Q: What chemical problem does this site pose?

A: The target, a response regulator transcription factor from Alphaproteobacteria (possibly a single domain), offers helices where leucines lie among polar and charged residues. A binder must cover the greasy patches without stranding polar groups away from water. All structures and binding effects here are model predictions, not experimental findings.

Q: The binder is a nanobody, and numbering runs sequentially along each chain.

Target: MSVEQKTRVLVIDDDPLILELVSTLLGTLECTVVGSALNGAEGLVLFTEERPDLVLLDFMMPGLSGLETLKKMLEIEPKATVVMLTAVENSAVSDDCILAGAQDFIRKDLPPNDLARRLSDLVNKIRIA

Starting nanobody: QVQLQESGGGLVQPGGSLRLSCAASGSLSGLIAMGWYRQVPGKERELVATIFGDGFIAFADSARGRFTISRGNAKNTVYLQMNNLKPEDTAVYYCWSLGLRYGLTQTWGQGTQVTVSS

What does the mutation Q106H do?

A: Predicted affinity is lower. The binder's Gln106, in CDR3, rests against the target's Thr24. A stiff histidine ring may fit there less easily, but the model cannot place this design reliably, so its contacts are unknown.

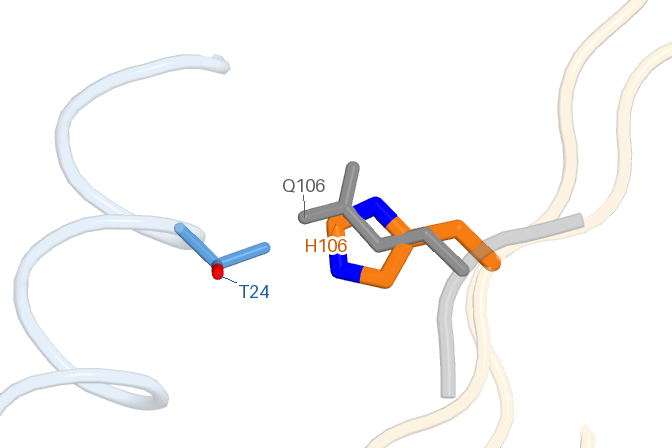
Q106H beside target Thr24, with the old side chain gray, the new one orange and target residues blue. These views use one predicted model apiece and draw its polar contacts as dashes; the text follows the consensus of the predictions, so the two can differ.

Q: What about F59Y with L104F?

A: The pair lowers predicted affinity. In the incumbent, the best design so far, CDR2's Phe59 grazes the target's Glu30, while CDR3's Leu104 lies against its Glu20, Leu21 and Thr24. Both mutations add bulk, but with no dependable pose neither can be singled out.

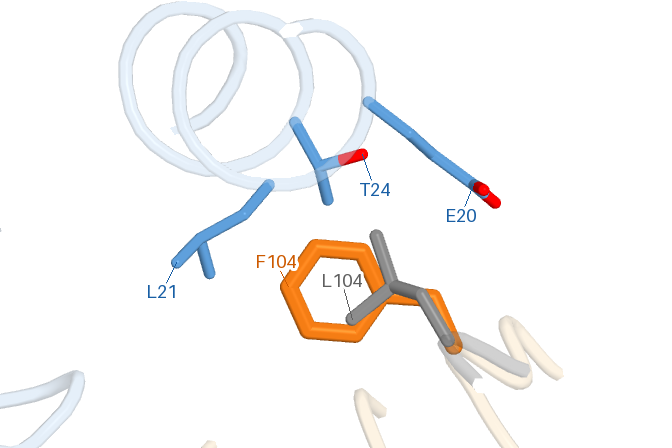
L104F with target Glu20, Leu21 and Thr24.

Q: And F56Y?

A: Predicted affinity falls. Phe56 in CDR2 covers the target's Ala116, Arg117 and Ser120. Tyrosine adds only a hydroxyl, which may be crowded or lack a partner, though the structure is too uncertain to tell.

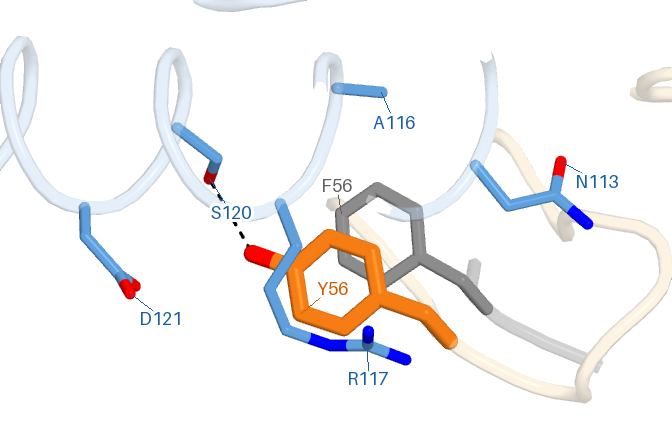
F56Y with target Asn113, Ala116, Arg117, Ser120 and Asp121.

Q: How does D54R with L100R fare?

A: It has lower predicted affinity. Asp54 in CDR2 hydrogen-bonds to the target's Asn113 and forms a salt bridge with Arg117, despite the like charge of nearby Asp114. Leu100 in CDR3 only brushes the target's Pro112. Arginine at 54 would plausibly repel Arg117, but the placement is unresolved and either mutation could be responsible.

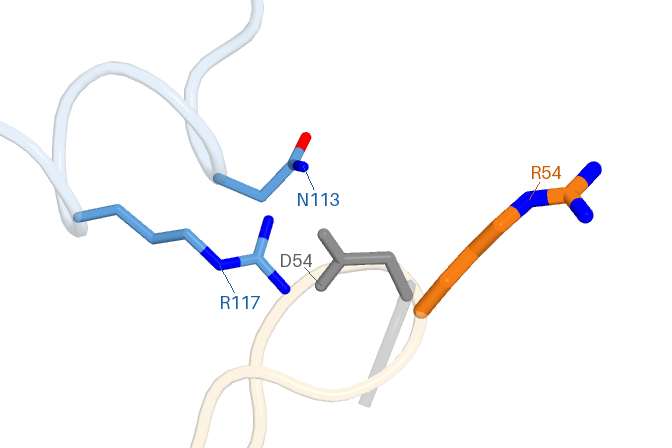
D54R laid onto the incumbent's pose, with target Asn113 and Arg117.

Q: What comes of G103Q?

A: Predicted affinity is higher, and this design becomes the incumbent. Neither glycine nor glutamine at this CDR3 position keeps steady contact with the target, so contacts do not explain the gain. Replacing a flexible glycine might steady the loop.

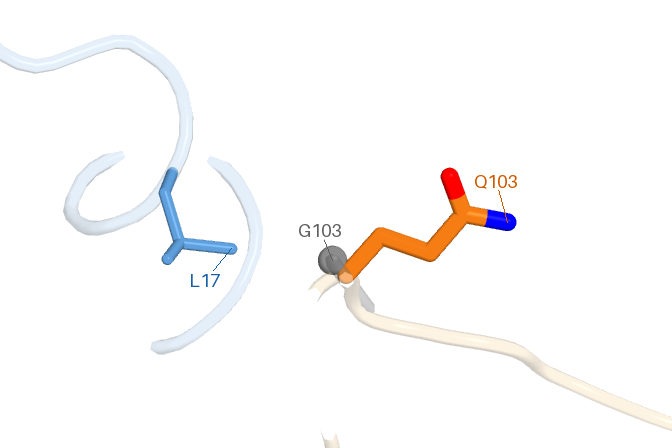
G103Q with target Leu17.

Q: What does F56Y do with Gln103 in place?

A: Predicted affinity is far lower than the incumbent's. Phe56 again lies over the target's Ala116, Arg117 and Ser120, and the tyrosine design again has no reliable placement. The same direction in both backgrounds suggests that this spot suits a ring with a nonpolar tip.

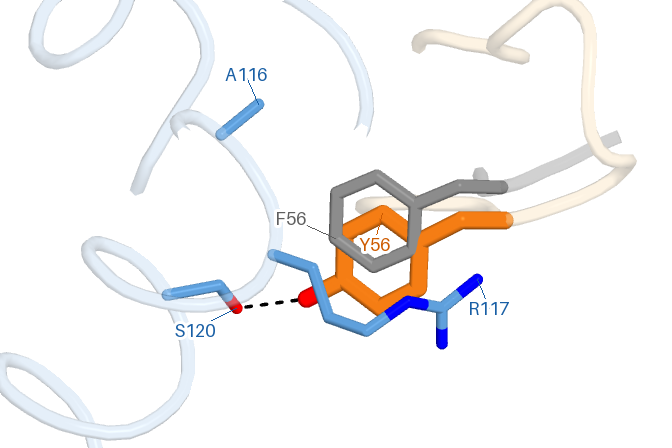
F56Y with target Ala116, Arg117 and Ser120.

Q: And L104V?

A: Predicted affinity is about the same, so the incumbent stays. Here Leu104 touches the target's Glu20 and Leu21. Valine touches these and Thr24, while the binder's Leu100 comes against Leu21, perhaps making up for the shorter side chain.

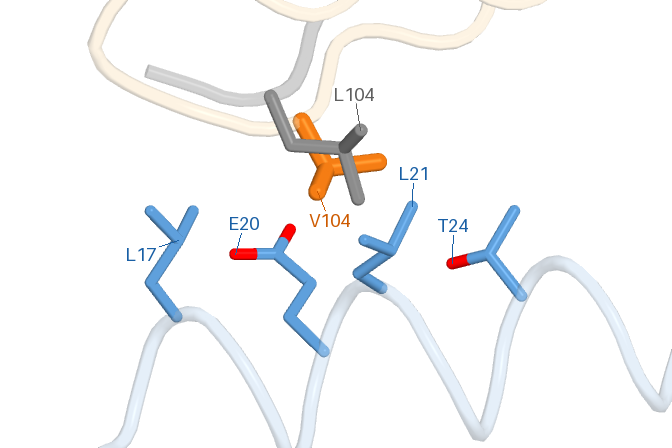
L104V with target Leu17, Glu20, Leu21 and Thr24.

Q: What happens with A58T?

A: Predicted affinity is far higher, making this the incumbent. Ala58 in CDR2 hardly reaches the target's Thr28 and Leu29. Threonine hydrogen-bonds to the backbone of Thr28 and nestles against Leu29. Its hydroxyl and methyl seem well matched to a helix end where a polar backbone group adjoins a greasy side chain.

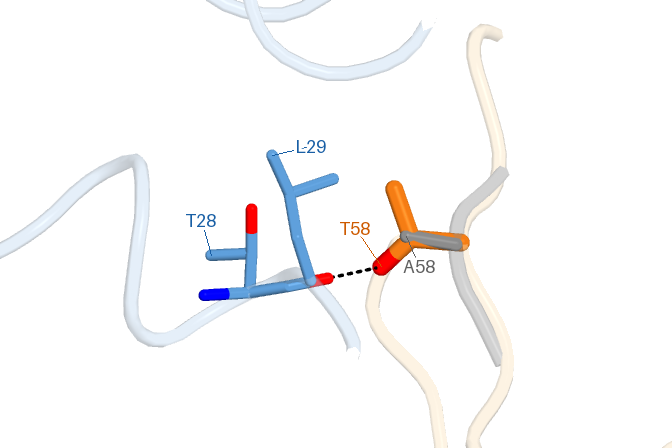
A58T with target Thr28 and Leu29.

Q: How about L104P?

A: Predicted affinity drops sharply. Proline keeps leucine's contacts with the target's Glu20 and Leu21 but loses Thr24. Elsewhere, the binder's Leu100 meets Pro112, and its Asp54 loses the hydrogen bond to Asn113. Since valine is tolerated, proline's constrained backbone is a likelier cause than its small size.

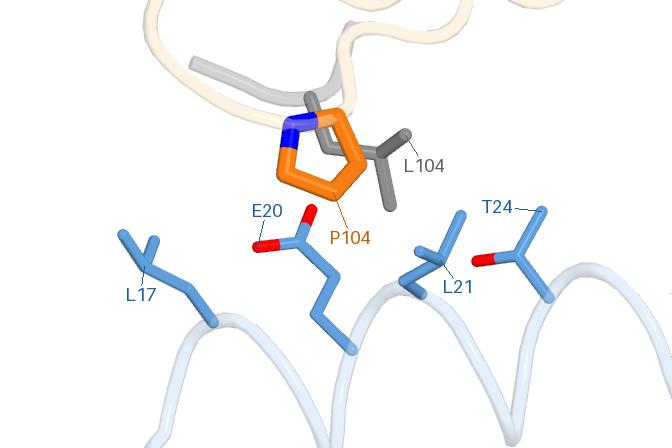
L104P with target Leu17, Glu20, Leu21 and Thr24.

Q: What does T58S do?

A: It lowers predicted affinity. Serine preserves the hydrogen bond to the backbone of the target's Thr28 but no longer leans on Leu29. The side chains differ by just a methyl, so that nonpolar contact probably matters.

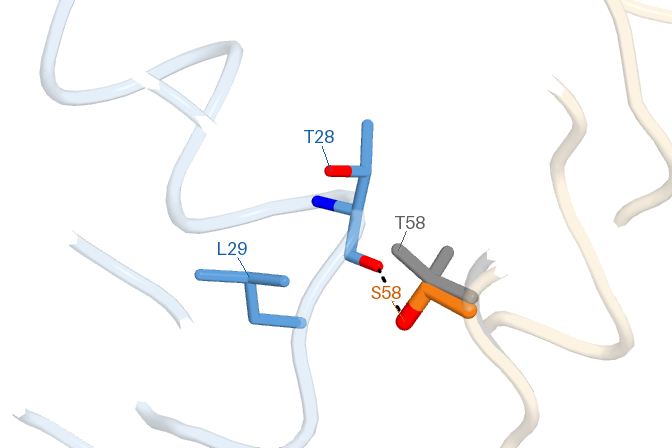
T58S with target Thr28 and Leu29.

Q: And G53N together with G99Q?

A: Predicted affinity rises, and both mutations join the incumbent. Neither glycine has a lasting contact with the target. Asn53 in CDR2 now hydrogen-bonds to the target's Asn113, amide suiting amide, while Gln99 in CDR3 makes no stable contact. The new bond is a plausible cause, but the mutations are not tested separately.

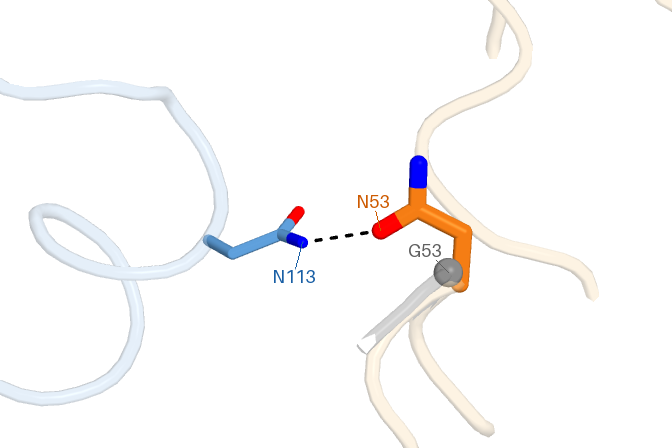
G53N with target Asn113.

Q: How does I57L with L104V compare?

A: Predicted affinity is essentially unchanged, and neither is kept. Position 57 in CDR2 has no persistent target contact with either residue. Val104 retains the target's Glu20, Leu21 and Thr24, and the binder's Leu100 gains Leu21 and Pro112, with no evident net benefit.

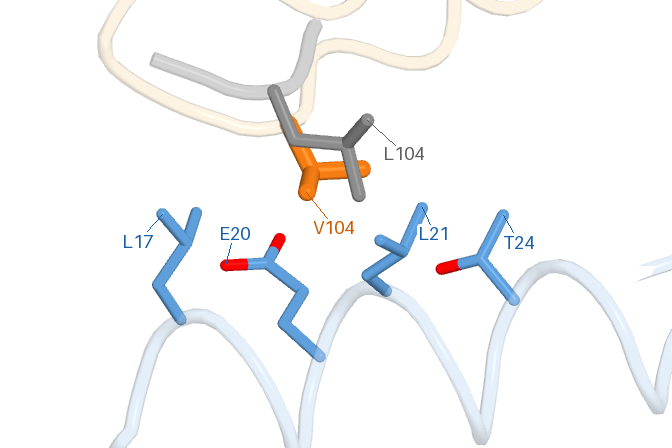
L104V with target Leu17, Glu20, Leu21 and Thr24.

Q: What about F52L with T58S?

A: This design has far lower predicted affinity. Phe52 in CDR2 spans the target's Leu25, Thr28, Asn113 and Ala116, while Thr58 holds Thr28 and Leu29. No trustworthy pose emerges after the swap. T58S alone is a setback, and the larger drop here suggests that leucine also fails to fill the aromatic ring's place between the helices.

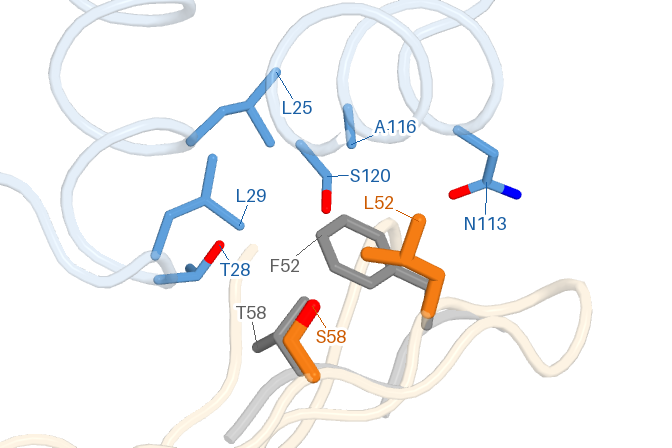
F52L and T58S with target Leu25, Thr28, Leu29, Asn113, Ala116 and Ser120.

Q: And T58Q?

A: Predicted affinity is lower. Glutamine still touches the target's Leu29, but hydrogen-bonds to Ser120 instead of the Thr28 backbone, and the binder's Phe52 loses contact with Thr28. The longer side chain apparently trades a snug arrangement for a less useful bond.

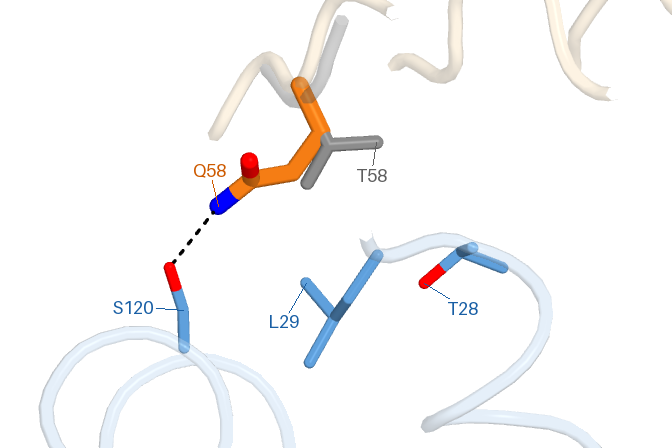
T58Q with target Thr28, Leu29 and Ser120.

Q: What do R101T and L104V give?

A: Little changes in predicted affinity, so the incumbent stands. Neither arginine nor threonine at 101 in CDR3 engages the target steadily. Val104 matches leucine's contacts, and the binder's Leu100 again picks up the target's Leu21 and Pro112.

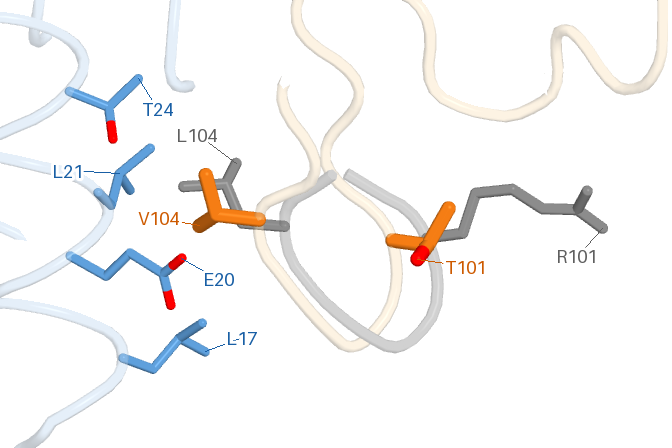
L104V and R101T with target Leu17, Glu20, Leu21 and Thr24.

Q: And S29F with L104V?

A: Predicted affinity stays roughly level, and the pair is not carried forward. The binder's position 29, in CDR1, finds no steady partner as serine or phenylalanine. Val104 keeps leucine's contacts, while Leu100 gains the target's Pro112 and Phe52 loses its Thr28.

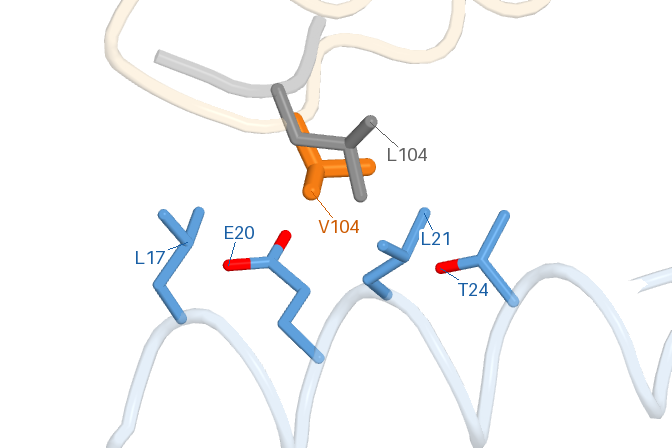
L104V with target Leu17, Glu20, Leu21 and Thr24.

Q: Which design is best overall?

A: The one carrying G53N, A58T, G99Q and G103Q. Its predicted affinity is far higher than the starting nanobody's, and its interface is modelled with confidence.

Final nanobody: QVQLQESGGGLVQPGGSLRLSCAASGSLSGLIAMGWYRQVPGKERELVATIFNDGFITFADSARGRFTISRGNAKNTVYLQMNNLKPEDTAVYYCWSLQLRYQLTQTWGQGTQVTVSS

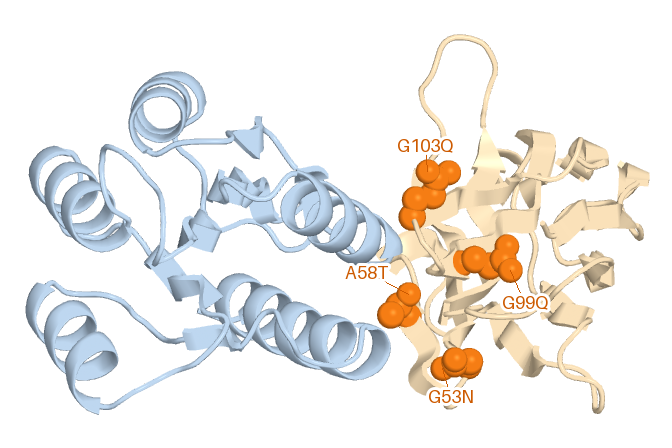
The final complex, with the target pale blue, the binder pale orange and side chains that differ from the start as orange spheres.

Q: What does this target want from a binder?

A: The predictions favor a CDR2 that combines nonpolar cover with well-placed polar groups. Phe52 bridges the helices, and Phe56 covers the target's Ala116, Arg117 and Ser120. Threonine is preferred at 58, apparently because it alone among the residues tried both bonds to the target's Thr28 backbone and sits against Leu29. Asn53 and Asp54 address the target's Asn113, with Asp54 also pairing with Arg117.

In CDR3, leucine or valine at 104 suits the target's Glu20, Leu21 and Thr24, and glutamine is favored over glycine at 103 and over histidine at 106. The binder's Tyr37, Leu47, Thr50 and Trp96 surround the target's Gly27 to Leu29, Ile32 meets Pro112, Leu98 meets Thr24, and Asp61 forms a salt bridge with Arg127, though none of these is varied.

The predictions argue against tyrosine at 56, proline at 104, and alanine, serine or glutamine at 58. Leucine at 52, arginine at 54 or 100, tyrosine at 59 and phenylalanine at 104 are also suspect, but each appears only alongside another mutation.